Side-chain changes in a nanobody modelled against an acyl carrier protein

The target was an acyl carrier protein from Amycolatopsis, possibly a single domain of a larger chain, and the binder was a 123-residue nanobody.

Target sequence: MTTPHPQPDLADLVRRTWVRVLGHDRFTDDDFYFSVGGNSLGATRVMAALGREVGTRLPVRMLFDHQTVATLVAALTARLEANAA

Starting nanobody: QVKLEESGGGSVQAGGSLRLSCAASGHTSSVARMGWFRQVPGKEREGVARIILRVRRTWYADSVRDRFTISQDNAKNTVYLQMNSLKLEDTAIYYCTLRYIGDDDDGTIEDVWGQGTQVTVSS

A model of the two together, with the target as the first chain:
Amino acid sequence: MTTPHPQPDLADLVRRTWVRVLGHDRFTDDDFYFSVGGNSLGATRVMAALGREVGTRLPVRMLFDHQTVATLVAALTARLEANAA
Amino acid sequence: QVKLEESGGGSVQAGGSLRLSCAASGHTSSVARMGWFRQVPGKEREGVARIILRVRRTWYADSVRDRFTISQDNAKNTVYLQMNSLKLEDTAIYYCTLRYIGDDDDGTIEDVWGQGTQVTVSS
């Protein structure tokens, strides 16, 4: 599948946030956060950073419930479509 | 400090259109969302539309879905609300809002509100 020259999308935001917190980029969208060097403190940092970028506080539990880039993006998408401001 | 400048309100007959503009100035690099709320006097403010600027994800209240469109001009830190097929119940004060990460040490998420612009729809 080819995409136009992308604007940042939510998946890209999540991937870059994981890279920043993990300190490396050796994972795919289907790897589990806790299996690629993530820990509970890092999970807090990921969700805080994502919240700042999307303009709402996000519960840390989302990463514990949706532990891959792909599933976290789906959960964030649903949350942002359901919640107004 | 971030400031908002609103424009584009006014009066229009039902079925007509208006376009609202909201420009942000100041320390805009941390702005996460822009959008509009509206308020009919005596009622609670309600969200109308917003856009998450970084990822360009939009949201609309059900009452305006398919009639209103929010868009952004990244070069100008400006968002627009195109309001088509206006109805009497769209009469309200429309407030541009934005949300950004504050400069304090804990990164507090802050909301800034415009002064409001009247939109009046008549039959």

The site brought together three stretches of the target: Gln7 to Leu13, where a loop enters a helix; Gly51 to Arg57, where a helix gives way to a loop; and Leu80 to the terminal Ala85. Residues are numbered sequentially along each chain, without an antibody numbering scheme. All structures and binding outcomes here were predicted in silico, not measured. Each round altered the working design, the best obtained so far and initially the starting nanobody, and was judged against it.

Round 1. R33Q and R99K were made together. Binder Arg33, in CDR1, had hydrogen-bonded to the backbone of target Val54, Gly55 and Ala84, and Arg99, in CDR3, to that of Gly55. The variant scored far below the working design. No reliable complex emerged, so the loss could not be traced to particular contacts or to either change.

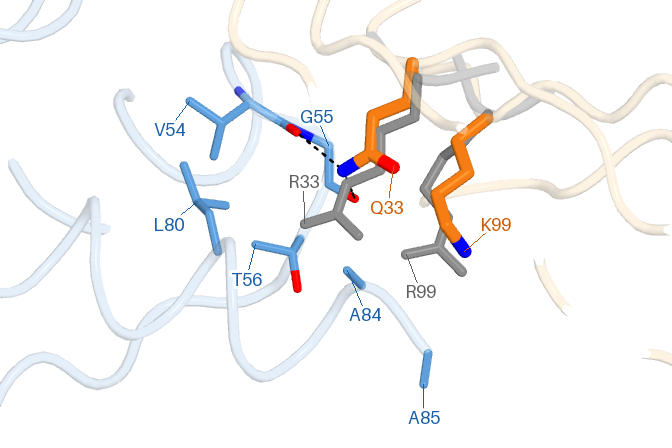
R33Q and R99K near target Val54, Gly55 and Ala84, with old side chains in gray, new ones in orange and target residues in blue. In every panel, a dashed line is a polar contact in that particular model; the discussion ignores those that don't recur across predictions.

Round 2. R99Q was paired with I101L, both in CDR3. Binder Arg99 had bonded to and rested against target Gly55, while Ile101 lay against target Arg52. The pair was predicted to be strongly deleterious, and the binding mode was uncertain. Both variants lacking Arg99 had now failed, hinting that its long guanidinium side chain mattered, although each carried another change.

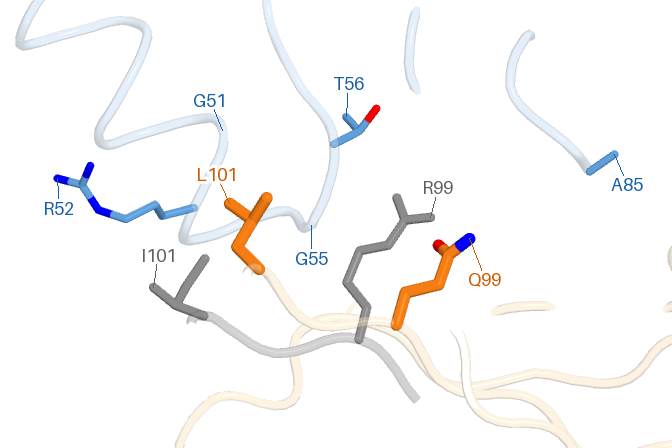
R99Q and I101L near target Arg52, Gly55 and Thr56.

Round 3. R57W replaced a CDR2 arginine that had leaned on target Leu10. This variant outperformed the working design in silico and took its place. The tryptophan met target Leu80, and binder Leu53 and Arg56 gained hydrogen bonds to target Gln7, with Arg56 also bonding to Pro8. Binder Arg50 lost its bond to Leu80. A broad aromatic ring probably suited this leucine-lined surface better than a charged group.

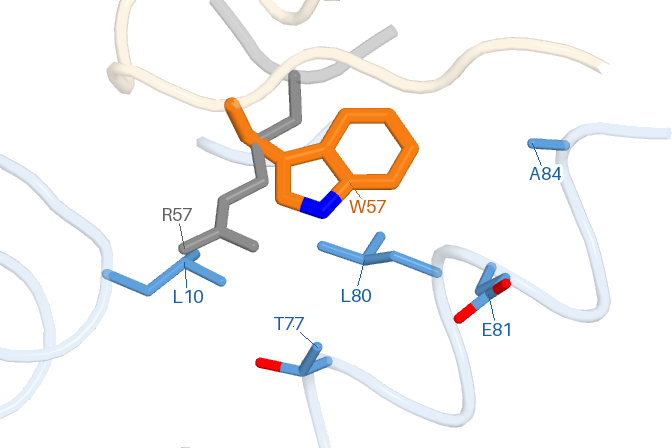
R57W near target Leu10, Leu80 and Glu81.

Round 4. V55M in CDR2 accompanied G107W in CDR3. Binder Val55 had nestled against target Leu10 and Leu13, whereas Gly107 only grazed target Arg57. The resulting design was expected to be a much weaker binder and could not be placed with confidence. Either enlarged side chain might have crowded the interface, and tryptophan would also have restricted the loop's flexibility.

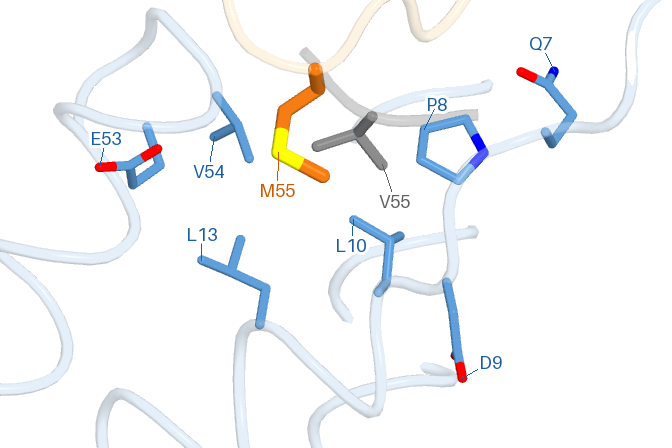
V55M near target Leu10 and Leu13.

Round 5. V55D alone altered the binder valine that sat against target Leu10 and Leu13. It underperformed severely in silico, yielding no dependable structure. A carboxylate is costly to bury among leucines, and the nearby target Asp9 and Glu53 may have repelled it.

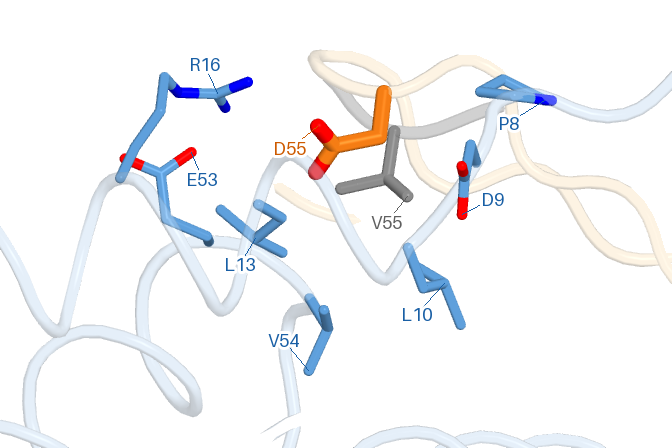
V55D near target Asp9, Leu10, Leu13 and Glu53.

Round 6. S29D in CDR1 and D111I in CDR3 changed residues that had no consistent contact with the target. The combination was predicted to be beneficial, and both were carried forward. Binder Asp29 remained unengaged and Ile111 only brushed target Ala85. Elsewhere, binder Arg50 gained bonds to the backbone of target Leu80 and Glu81, and Arg99 to that of Ala85, while Arg33 and Trp59 lost some packing. Removing a negative charge near the target's terminal carboxylate may have helped, but neither change was tested alone.

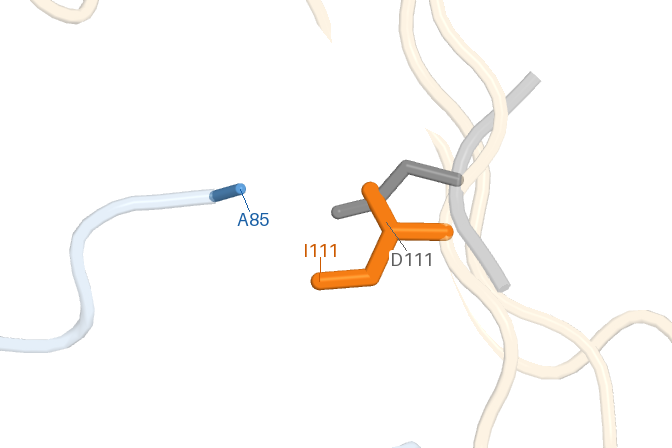
D111I beside target Ala85.

Round 7. I109S exchanged a CDR3 isoleucine that had covered target Gly55 and Thr56. The design scored far below its parent. Serine made no lasting contact, the nanobody shifted on the target, and binder Val55 came away from target Asp9 and Leu10. The isoleucine's nonpolar bulk had apparently helped to hold the orientation.

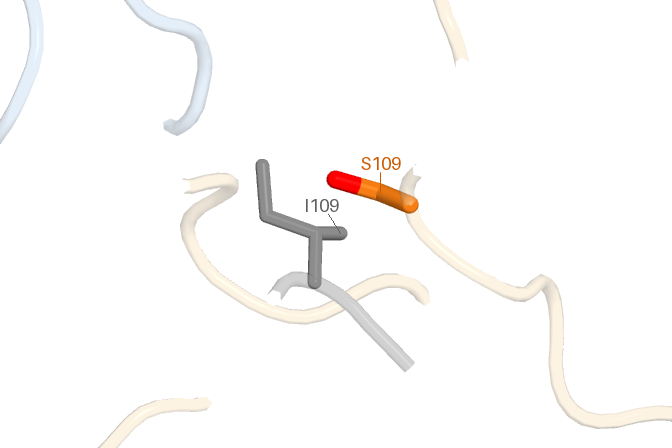
I109S, with the old binder laid onto the new pose and no target residue close enough to be drawn.

Round 8. I52L and V55L placed leucines in CDR2, where Ile52 had touched target Val54 and Leu80, and Val55 had touched Asp9 and Leu10. Predicted binding weakened sharply. Binder Leu52 retained the old partners, but Leu55 met target Leu13 instead, and binder Arg56 lost its bonds to target Gln7 and Pro8. The longer side chain at position 55 may have displaced the loop, although the changes were not separated.

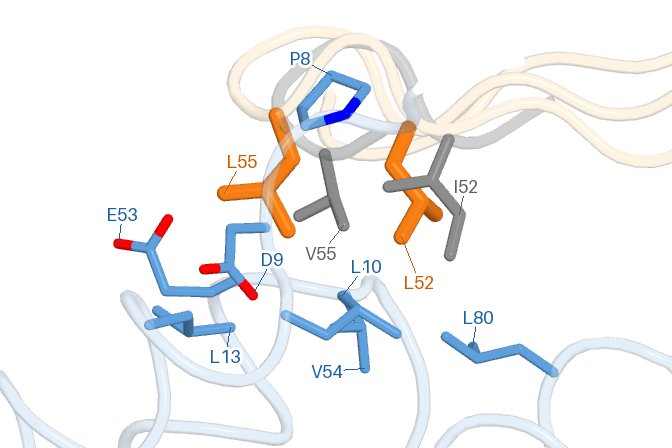
I52L and V55L near target Leu10, Leu13, Val54 and Leu80.

Round 9. W57L in CDR2 came with I101L in CDR3. Binder Trp57 had spanned target Leu10 and Leu80, and Ile101 had rested on target Arg52. The variant was expected to be a far weaker binder. Leu101 still met Arg52, but Leu57 reached only Leu80, and binder Arg56 again lost its bonds to target Gln7 and Pro8. Leucine was plausibly too small to replace the ring, though a cost from I101L could not be excluded.

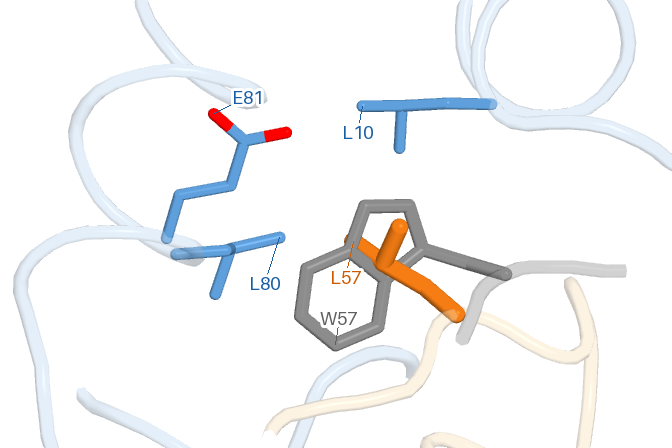
W57L near target Leu10 and Leu80.

Round 10. R50S and R54G replaced two CDR2 arginines. Binder Arg50 had bonded to the backbone of target Leu80, Glu81, Asn83 and Ala84, and Arg54 had formed a salt bridge with target Glu53. The pair was predicted to be deleterious. Ser50 bonded only to Ala84, while Gly54 merely skimmed target Gln7 and Pro8. Lost reach towards the helix end, the missing charge pair, or both could have accounted for the decline.

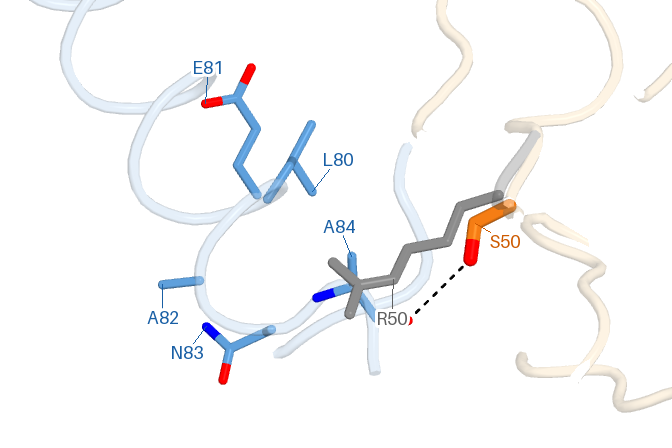
R50S near target Leu80, Glu81, Asn83 and Ala84.

Round 11. R33Q in CDR1 was combined with D104Q in CDR3. By this stage binder Arg33 bonded to the backbone of target Ala85, and Asp104 had no persistent partner. The variant scored above the working design, and both changes were kept. Binder Gln33 lay against target Val54 and bonded to its backbone, while Gln104 remained free. Binder Trp59 gained contact with target Ala84 and Ala85, although Phe37 left Ala85 and Arg50 lost its bonds to Leu80 and Glu81. The shorter amide may have fitted better, but credit could not be divided. Its acceptance here cast suspicion on R99K in round 1, albeit in a different background.

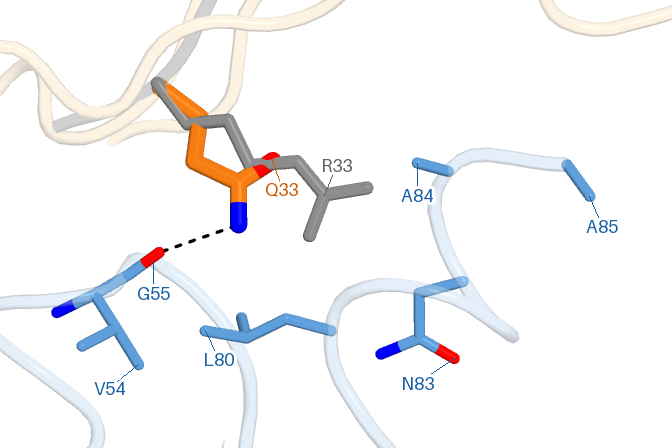
R33Q near target Val54, Gly55 and Ala85.

Round 12. Q33F and W57M altered the CDR1 glutamine bonded to target Val54 and the CDR2 tryptophan lying across Leu10, Leu80 and Glu81. In silico, this design underperformed by a wide margin. Binder Phe33 turned to target Ala84 and Ala85, and Met57 touched Gln7, Thr77 and Leu80 but not Leu10. Binder Leu53 and Arg56 lost bonds to target Gln7 and Pro8, respectively. Phenylalanine has no side-chain hydrogen-bond donor and methionine lacks a ring's breadth, costs that new backbone bonds from binder Arg50 apparently did not offset.

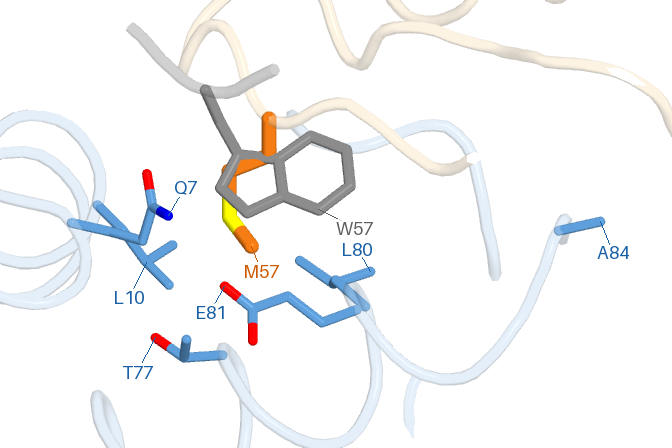
W57M near target Gln7, Leu10, Thr77 and Leu80.

Round 13. A32F in CDR1 was made with L53V in CDR2. Binder Ala32 had lightly touched target Arg52 to Gly55, and Leu53 had bonded through its backbone to target Gln7. The prediction was strongly deleterious. Phe32 pressed on target Arg52 and Gly55, but Val53 lost contact, and the salt bridge from binder Arg54 to target Glu53 disappeared. The ring may have wedged the surfaces apart, or the β-branched valine may have distorted CDR2.

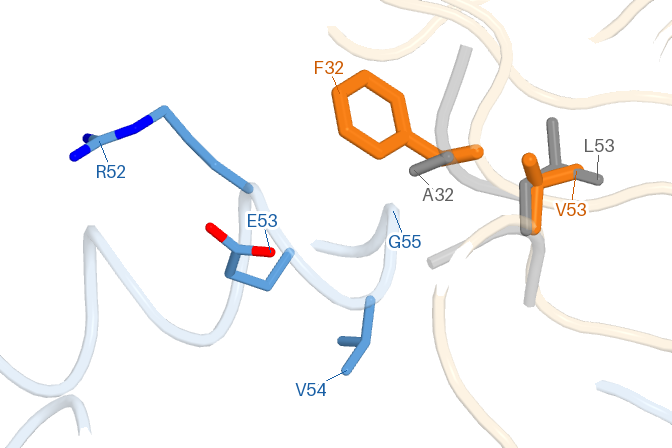
A32F and L53V near target Arg52, Glu53, Val54 and Gly55.

Round 14. I52L was tested alone, at the CDR2 position touching target Val54 and Leu80. It was predicted to be neutral and was not retained. Leucine kept contact with Val54 but not Leu80, and a bond to the target Gly55 backbone passed from binder Arg99 to Gln33. An aliphatic residue of equal size thus seemed acceptable, pointing to V55L as the likelier liability in round 8.

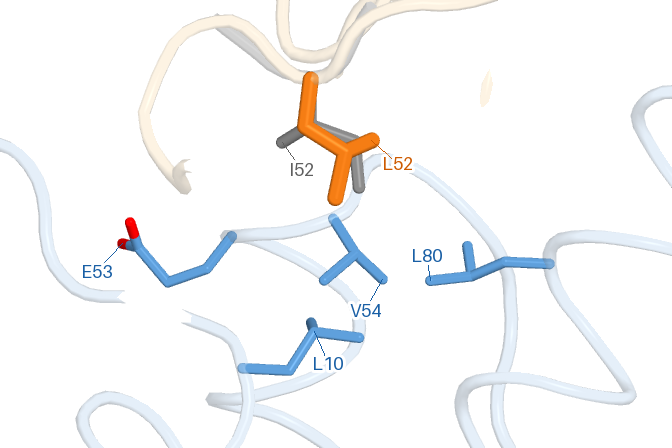
I52L near target Val54 and Leu80.

Round 15. I52K and W57Y both lay in CDR2, where Ile52 had met target Val54 and Leu80, and Trp57 had met Leu10, Leu80 and Glu81. The variant fell far below the working design, with no trustworthy model of the complex. Burying a lysine charge in this nonpolar patch was a plausible cause, which left tyrosine's own effect unknown.

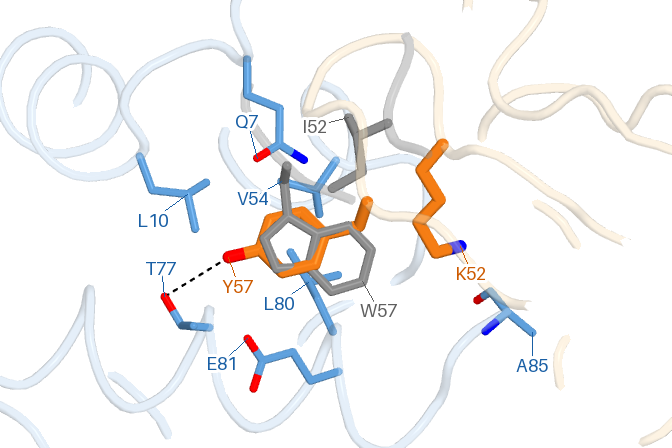
I52K and W57Y near target Leu10, Val54 and Leu80.

Round 16. I52F and L53N changed the CDR2 isoleucine against target Val54 and Leu80 and the leucine whose backbone bonded to Gln7. A much weaker binder was expected from this pair. Both new residues preserved those interactions, though binder Gln33 no longer packed against target Val54 and Arg99 lost its bond to Gly55. Phenylalanine may have crowded its neighbours, but the contacts did not readily explain so large a decline.

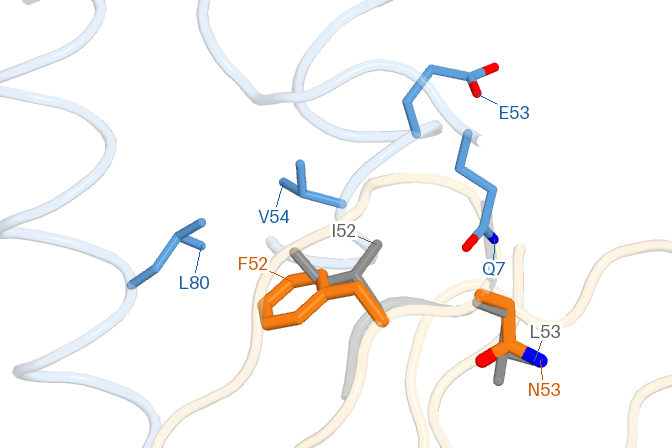
I52F and L53N near target Gln7, Val54 and Leu80.

The best design overall was that of round 11, carrying S29D, R33Q, R57W, D104Q and D111I. It scored far above the starting nanobody, and its interface was predicted with confidence.

Final nanobody: QVKLEESGGGSVQAGGSLRLSCAASGHTDSVAQMGWFRQVPGKEREGVARIILRVRWTWYADSVRDRFTISQDNAKNTVYLQMNSLKLEDTAIYYCTLRYIGDQDDGTIEIVWGQGTQVTVSS

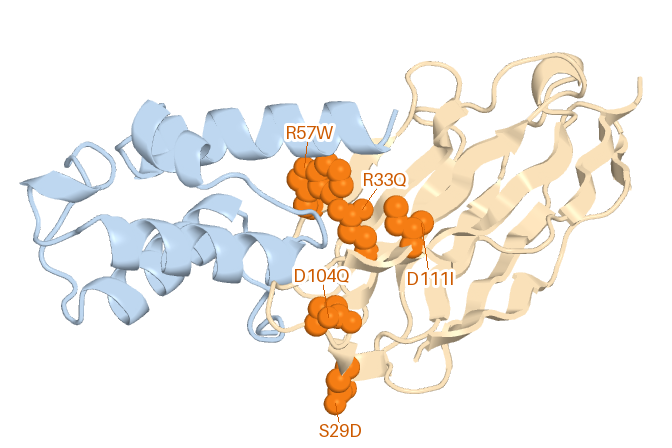
The final complex, with the target in pale blue, the binder in pale orange and side chains that differ from the start as orange spheres.

The predictions favored a closely fitted, nonpolar CDR2: tryptophan at binder position 57 across target Leu10, Leu80 and Glu81, isoleucine or leucine at 52 against target Val54, and a compact valine at 55 beside target Leu10. In CDR3, they favored a hydrophobic Ile109 over target Gly55 and Thr56. The remaining preferences rested on paired changes or modelled contacts and were less certain. Binder Gln33 and Arg99 supplied hydrogen bonds along target Val54 to Thr56, Arg54 and Arg56 paired with target Glu53 and Asp9, Arg50 and Trp59 lay against the target's C-terminal end, and Ile101 rested on target Arg52.

The models most clearly disfavored an acidic residue at binder position 55 and a small polar one at 109. Variants with larger residues at 32 or 55, lysine or phenylalanine at 52, smaller residues in place of Trp57, or any tested substitute for Arg99 also fared poorly, although always alongside a second change.